# Mutating a minibinder against a winged helix-turn-helix protein

The target was a winged helix-turn-helix DNA-binding protein from Streptosporangiaceae.

Target sequence: MTSDGDHPGRHSWTFLSNHAHVLACLDRDPDATMREVAAQVGITLRGVQAIVADLAREGYVHVERQGRRNHYTVLRDRPLRHPLERHASVGGLLGALRPEQAAHRADVG

Starting binder: HMSEEEIRRMARDMIDGFIDEMLEELEEKGAKGKEELRREYVELIAPFLEMYQNEEFIRRVKELIDLAFEGRLEEAEKIFEELEAE

In silico complex, binder last:
């Protein structure tokens, strides 16, 4: 089953996987709950939980529990996974998705 | 890159977060007839239990989940509090 979730384009596609969408959410809000992320991405809570587990295990997100909430740190210096994408970093990808991408690339350095 | 110790700490934090969400859902929805929800949470938690690699902790978490889905939320919450204090 595809995880595209986008209502207006039920039969359409998107350029990015839901793993990338979750990364974008956590990068913007490191203290987001998984329920909040699920609502933003448009998939189930279990779907987000599984994606975060993948990202944490593969070293794209660092997780630290702070009181009653987890705090997520997206590891922006990590290269993307696919050989066609490995020249790009996570931070480069996420920067391209923001309205102010040029002004906020300082998080790479 | 995470060390083995960092991996285990991250796994523990993931487990604690899932348990907290599970208990909250059961408080809201009740435990009756929630076999599918139980299975979903077990599937989410199990890989992190394997990463955490502590047999006693695994038994305590399994007991916690069993109690929670039997409707004994206060007992499950007590176990959770004990585990968090460790």
């Amino acid at each position: 089953m595809t995880s595209d979730g986008d209502h207006p384009g039920r039969h359409s596609w998107t350029f990015l996987s839901n793993h990338a969408h979750v990364l974008a959410c956590l990068d913007r809000d490191p203290d987001a709950t998984m329920r909040e992320v699920a609502a933003q991405v448009g998939i189930t809570l279990r779907g987000v939980q599984a994606i975060v587990a993948d990202l944490a295990r593969e070293g794209y997100v660092h997780v630290e529990r702070q009181g009653r909430r987890n705090h997520y740190t997206v590891l922006r210096d990590r290269p993307l996974r696919h050989p066609l994408e490995r020249h790009a970093s996570v931070g480069g990808l996420l920067g391209a998705l923001r309205p102010e991408q040029a002004a906020h690339r300082a998080d790479v350095g | 890159h995470m060390s083995e110790e960092e991996i285990r700490r991250m796994a523990r934090d993931m487990i604690d977060g899932f348990i907290d969400e599970m208990l909250e859902e059961l408080e809201e929805k009740g435990a009756k007839g929630k076999e599918e929800l139980r299975r979903e949470y077990v599937e989410l938690i199990a890989p992190f239990l394997e990463m955490y690699q502590n047999e006693e902790f695994i038994r305590r978490v399994k007991e916690l989940i069993d109690l929670a889905f039997e409707g004994r939320l206060e007992e499950a919450e007590k176990i959770f509090e004990e585990l968090e204090a460790e």

All structures and outcomes below were predicted by a model, and none was measured in an experiment.

## The binder's first two helices

The first mutant combined E25Y and L44Q. Binder Glu25 had formed a salt bridge with target Arg46, and binder Leu44 had rested against target Gln49. The pair was predicted to weaken binding sharply. No reliable pose emerged, perhaps because a charge pair and a nonpolar contact vanished together.

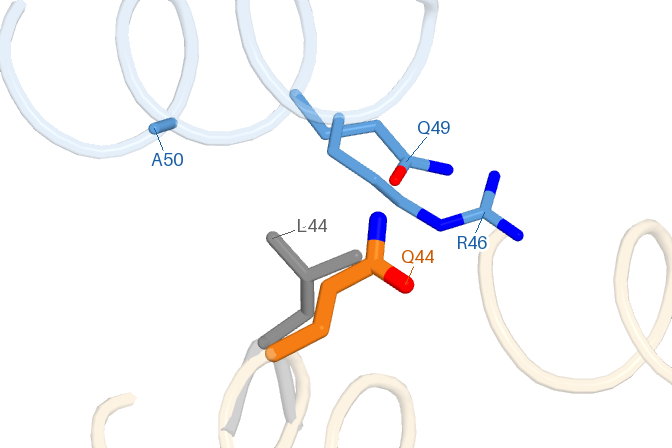
L44Q overlaid on the earlier pose, with the old side chain gray, the new one orange, and target Arg46, Gln49 and Ala50 blue. The close-ups each come from a single predicted structure, whose polar contacts are dashed; the text counts only contacts that most of the models share.

E25D and L37A shortened the same glutamate and a leucine that grazed target Arg46. This was a much poorer predicted binder, with no dependable placement. Aspartate may have lacked the reach, or alanine may have loosened the binder's own packing.

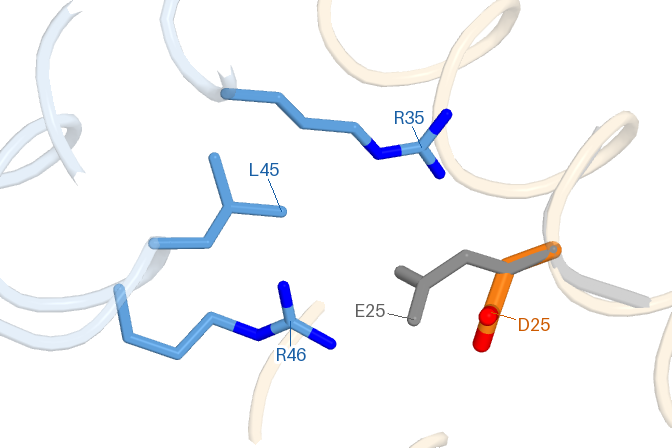
E25D overlaid on the earlier pose, near target Arg35, Leu45 and Arg46.

F48Y and E84Q changed a ring lying against target Ala53 and an acid paired with target Arg65. Predicted binding weakened greatly, and the docking became uncertain. Burying a hydroxyl or losing the charge could have been responsible.

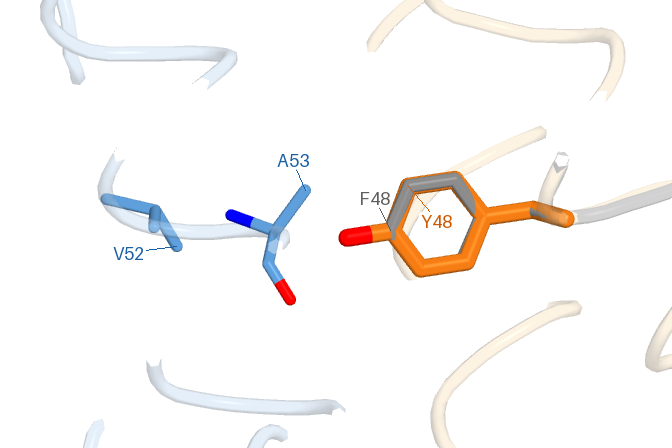
F48Y overlaid on the earlier pose, beside target Val52 and Ala53.

Next came D13E and E25Q. Binder Asp13 had touched target Glu64 and Arg65, hydrogen bonding to the latter's backbone, while binder Glu25 had paired with target Arg46. The mutant was a poorer predicted binder and could not be placed confidently. A longer acid might have misaligned the hydrogen bond, and glutamine could not form a salt bridge.

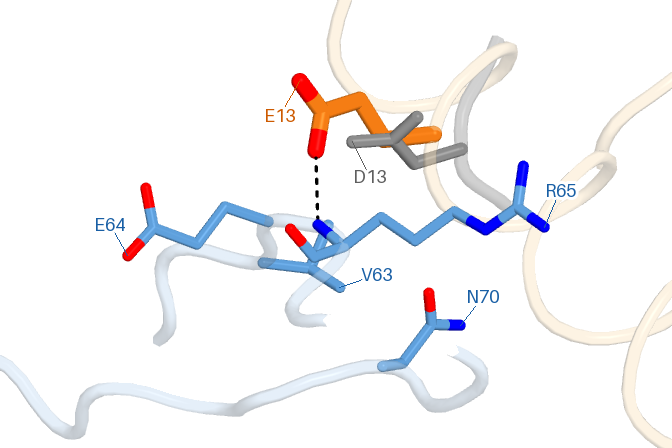
D13E with target Val63, Glu64, Arg65 and Asn70.

E24Q and F48M replaced a glutamate that skimmed target Arg35 and the ring against target Ala53. They were predicted to weaken binding. The binder shifted, bringing its Met48 against target Gln49 and its Gln24 near target Arg68, while its Asp13 lost packing against target Glu64 and Arg65. New contacts elsewhere apparently did not compensate.

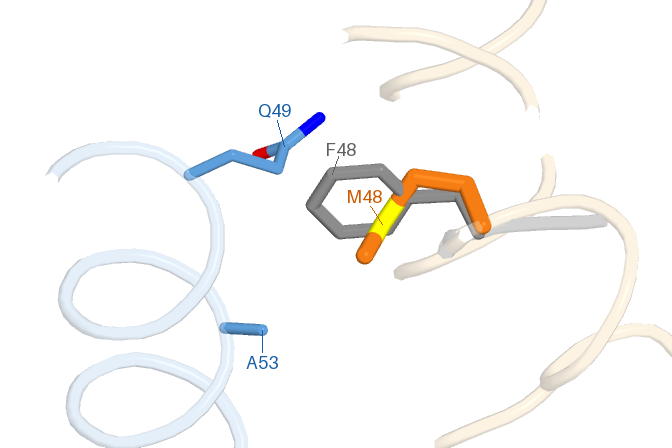
F48M near target Gln49 and Ala53, with the old binder overlaid on the new pose.

M10H, L37V and Y41N altered a methionine against target Ala56, plus the leucine near and the tyrosine against target Arg46. The result was a far poorer predicted binder without a trustworthy pose. Trading hydrophobic surface for polar groups was a plausible cause.

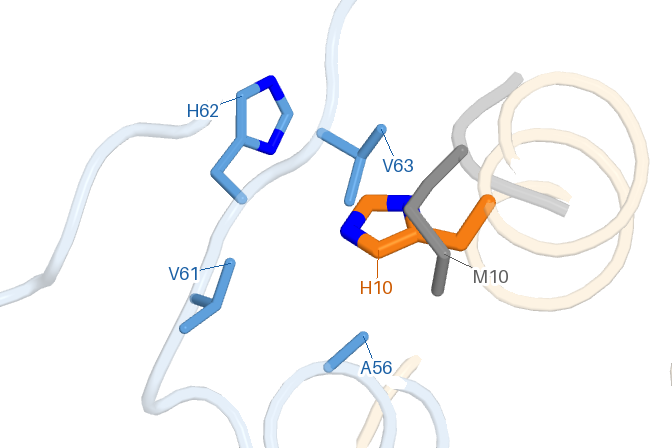
M10H with target Ala56, Val61, His62 and Val63.

M14R and F48K put positive charges where binder Met14 had met target Val52, Ala53 and Val63, and binder Phe48 had met target Ala53. Binding was predicted to weaken severely, and no convincing complex formed. Charged groups probably suited this nonpolar patch badly, especially with target arginines nearby.

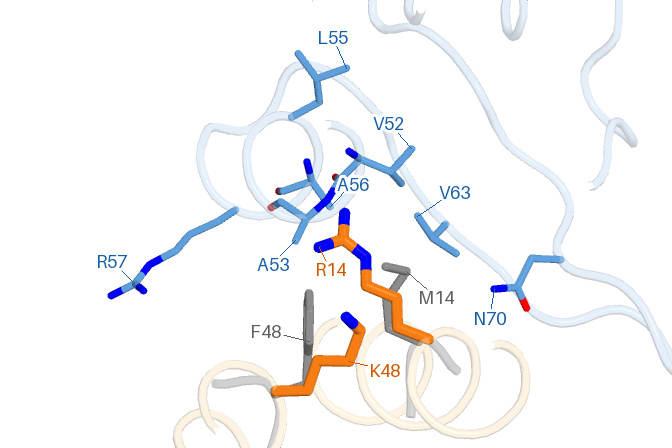
M14R and F48K overlaid on the earlier pose, near target Val52, Ala53 and Val63.

D16E, E25F and E40N changed an aspartate against target Arg65 and both glutamates paired with target Arg46. This made a much poorer predicted binder whose position was unresolved, possibly because that arginine lost its acidic partners. The starting design remained the running best.

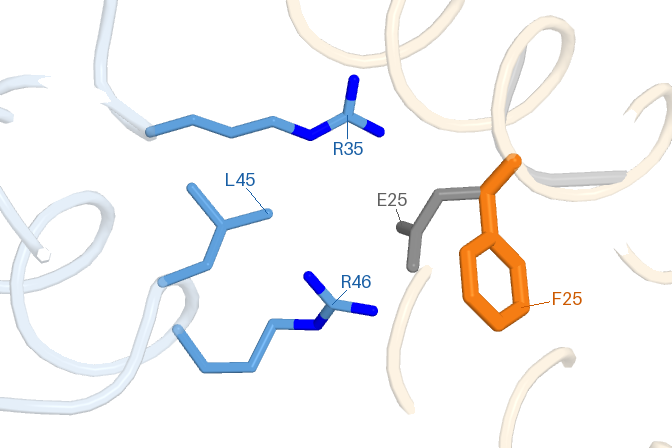
E25F overlaid on the earlier pose, near target Arg35, Leu45 and Arg46.

## The target surface from Gln49 to Asn70

D16F, F48L and K62E came together. Binder Asp16 had touched target Arg65, binder Phe48 had touched target Ala53, and binder Lys62 had no consistent target partner. The mutant was a much better predicted binder and became the running best. Its Phe16 lay against target Arg65 and its Leu48 against target Gln49. Binder Met2 also reached target Arg57, and binder Asp13 gained a backbone hydrogen bond with target Asn70. Aromatic rings can stack favorably on arginine, which may have helped, but no mutation was tested alone.

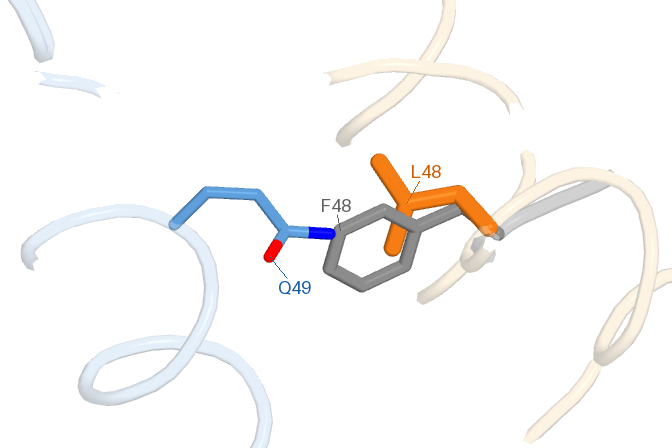
F48L beside target Gln49, with the old binder overlaid on the new pose.

On that background, M10F and F16Y replaced a methionine touching target Ala56, Arg57 and Val63, and the ring against target Arg65. They were predicted to strengthen binding, and both were carried into the running best. Binder Phe10 covered target Val52, Ala53, Ala56 and Val63, while binder Tyr16 stayed on target Arg65. Binder His1 gained a backbone-to-backbone hydrogen bond with target Arg57, and binder Met14 exchanged target Ala53 for Met34. Fuller coverage of the nonpolar patch seemed a likely reason, though the tyrosine could have contributed.

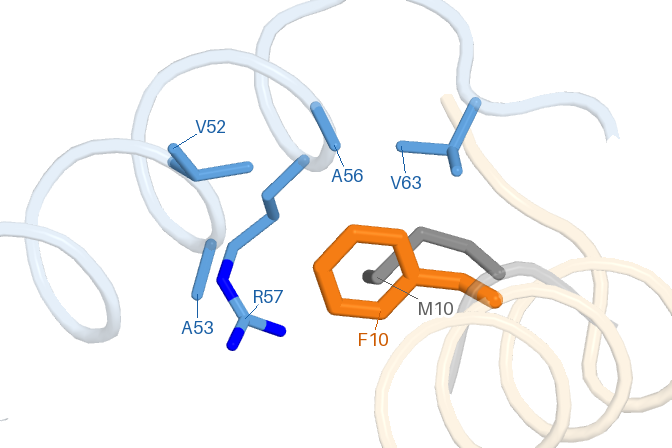
M10F with target Val52, Ala53, Ala56, Arg57 and Val63.

M2W, G17N and E40V changed a methionine against target Ala56 and Arg57, a glycine close to target Arg65 and Asn70, and a glutamate brushing target Leu45. Predicted binding weakened markedly. The tryptophan kept the methionine's partners, the asparagine hydrogen bonded to the backbone of target Asn70, and the valine met target Leu45 and Arg46. However, binder Phe10 lost target Val52 and binder Met14 lost target Met34, suggesting that added bulk had unseated the first helix.

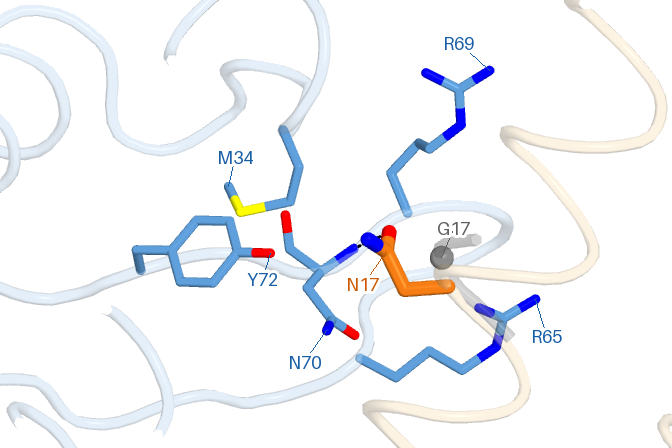
G17N with target Met34, Arg65, Asn70 and Tyr72.

L44F, L48N and E84F followed. In the running best, Leu44 touched target Leu45 and Arg46 and shared a backbone hydrogen bond with target Gln49, which binder Leu48 only grazed. Binder Glu84 paired with target Arg65 and Arg68. This mutant was a far poorer predicted binder. Its Phe44 kept the packing without the hydrogen bond, its Asn48 bonded to target Gln49, and its Phe84 made only a backbone hydrogen bond with target Arg65. Lost salt bridges, including that from binder Asp20 to target Arg65, may have outweighed the gains.

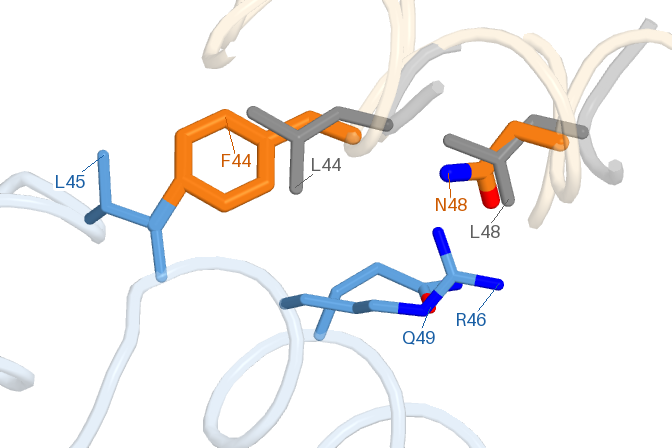
L44F and L48N with target Leu45, Arg46 and Gln49.

F10G and E84S removed the ring on the nonpolar patch and the acid bridging target Arg65 and Arg68. They were predicted to weaken binding greatly. Binder Gly10 made no lasting contact, and binder Ser84 offered only a hydrogen bond to target Arg65. Both the missing ring and the missing charge probably mattered.

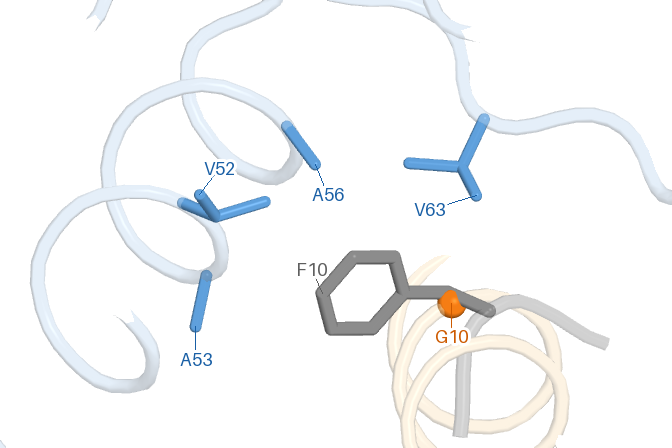
F10G with target Val52, Ala53, Ala56 and Val63.

E40K reversed a charge at the fringe of target Leu45, while E84D shortened the acid between target Arg65 and Arg68. A poorer predicted binder resulted. Binder Lys40 remained peripheral, binder Asp84 reached only target Arg65, and binder Asp20 lost its bridge to that arginine. Glutamate's extra length may have supported this network, although the lysine could also have hurt.

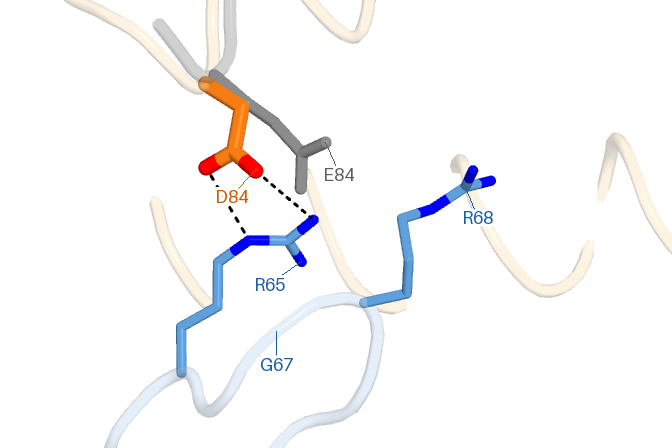
E84D with target Arg65, Gly67 and Arg68.

## Target Met34 and its surroundings

M14Q, G17N and L44F replaced the methionine nestled among target Met34, Val52, Val63 and Tyr72, the glycine near target Asn70, and the leucine against target Leu45 and Arg46. Predicted binding was much weaker. Binder Gln14 hydrogen bonded to target Asn70, which binder Asn17 also touched, and binder Phe44 met target Leu45 and Gln49. Abandoning the methionine's hydrophobic cluster was a likely cost.

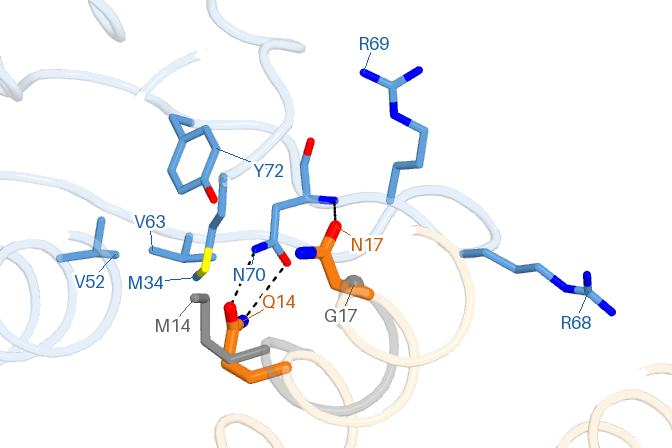
M14Q and G17N with target Met34, Val52, Val63, Asn70 and Tyr72.

F18Y, D20Q and E21R changed a ring against target Met34 and Gln49, an aspartate paired with target Arg65 and Arg68, and a glutamate hydrogen bonded to the backbone of target Met34 and Arg35. The mutant was a much poorer predicted binder and lacked a credible pose. Arginine's side chain cannot accept hydrogen bonds from backbone amides, which may partly explain this.

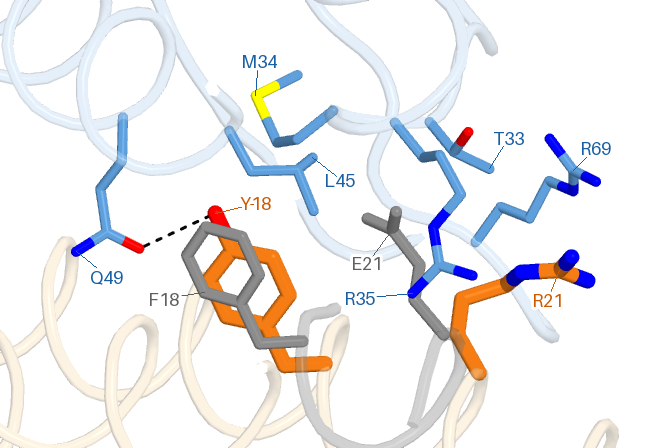
E21R and F18Y with target Thr33, Met34, Arg35 and Gln49.

F10L, M14L and E43Q altered both side chains covering target Val52 and Val63, plus an acid paired with target Arg46. Together they were predicted to weaken binding. Binder Leu10 retained only target Ala56 and Val63, binder Leu14 touched only target Ala53, and binder Gln43 hydrogen bonded to target Arg46. The reduced coverage suggested that shape mattered as well as hydrophobicity.

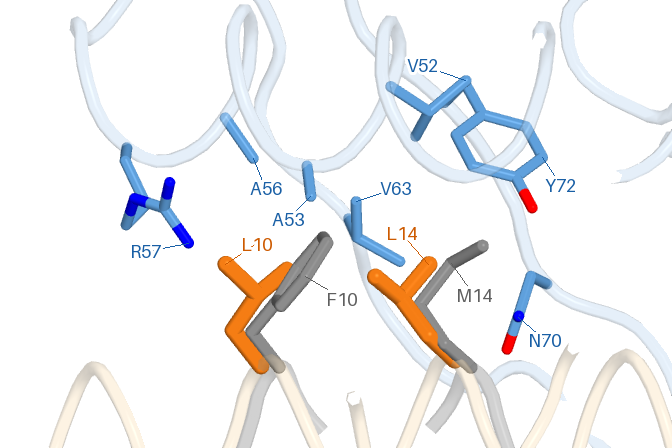
F10L and M14L with target Val52, Ala53, Ala56 and Val63.

F18L, L44M and E84D changed the ring against target Met34 and Gln49, the leucine against target Leu45 and Arg46, and the acid bridging target Arg65 and Arg68. This gave a far poorer predicted binder. Its Leu18 kept only target Met34, its Met44 touched target Leu45 and Gln49 without the backbone hydrogen bond, and its Asp84 missed target Arg68. Several small losses may have added up.

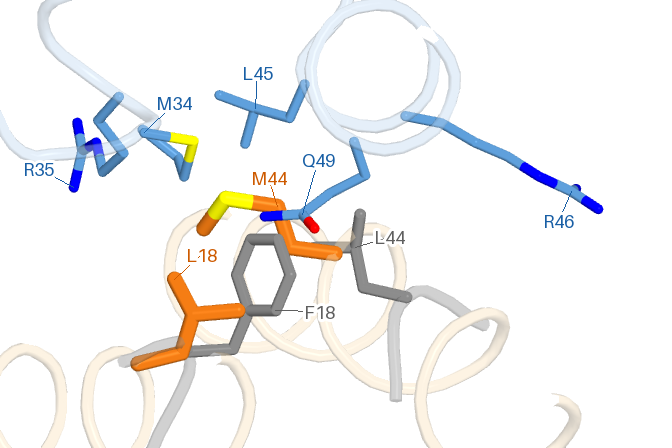
L44M and F18L with target Met34, Leu45, Arg46 and Gln49.

F18M, D20E and E21Q revisited the ring on target Met34 and Gln49, the aspartate between target Arg65 and Arg68, and the glutamate holding the target backbone. Binding was predicted to weaken substantially. Binder Met18 kept only target Met34, binder Glu20 paired only with target Arg68, and binder Gln21 hardly engaged target Thr33, Met34 or Arg35. New salt bridges elsewhere apparently could not offset these losses.

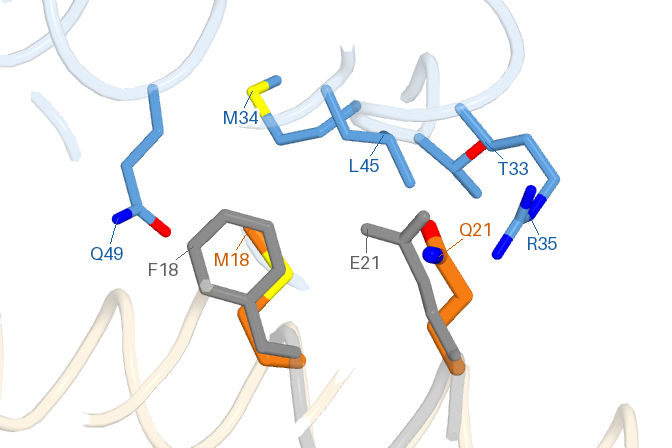
E21Q and F18M with target Thr33, Met34, Arg35 and Gln49.

## The whole interface

The best design carried M10F, D16Y, F48L and K62E. It was a much better predicted binder than the start, with a confidently modelled interface.

Final binder: HMSEEEIRRFARDMIYGFIDEMLEELEEKGAKGKEELRREYVELIAPLLEMYQNEEFIRRVEELIDLAFEGRLEEAEKIFEELEAE

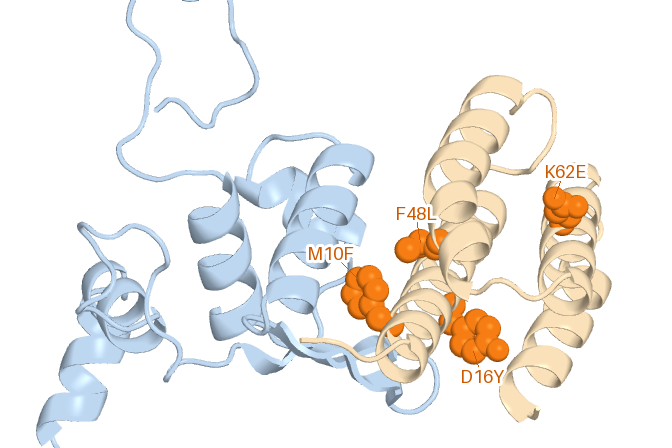
The final complex, with the target pale blue, the binder pale orange, and side chains that differ from the start as orange spheres.

Because mutations always came in groups, the preferences at individual positions remained inferences. The predictions favored a hydrophobic center on the binder: Phe10 over target Val52, Ala53, Ala56 and Val63, a flexible Met14 reaching target Met34 and Tyr72, and Phe18 against target Met34 and Gln49. They also favored an aromatic ring at binder position 16 against target Arg65, leucines at binder positions 44 and 48, and glycine over asparagine at 17.

Around that center, the predictions favored binder acids of suitable length: Asp20 and Glu84 for target Arg65 and Arg68, Glu21 for the backbone of target Met34 and Arg35, Glu25 for target Arg35, and Glu43 for target Arg46. They disfavored shrinking the central side chains, making them polar or charged, and neutralizing or resizing the surrounding acids.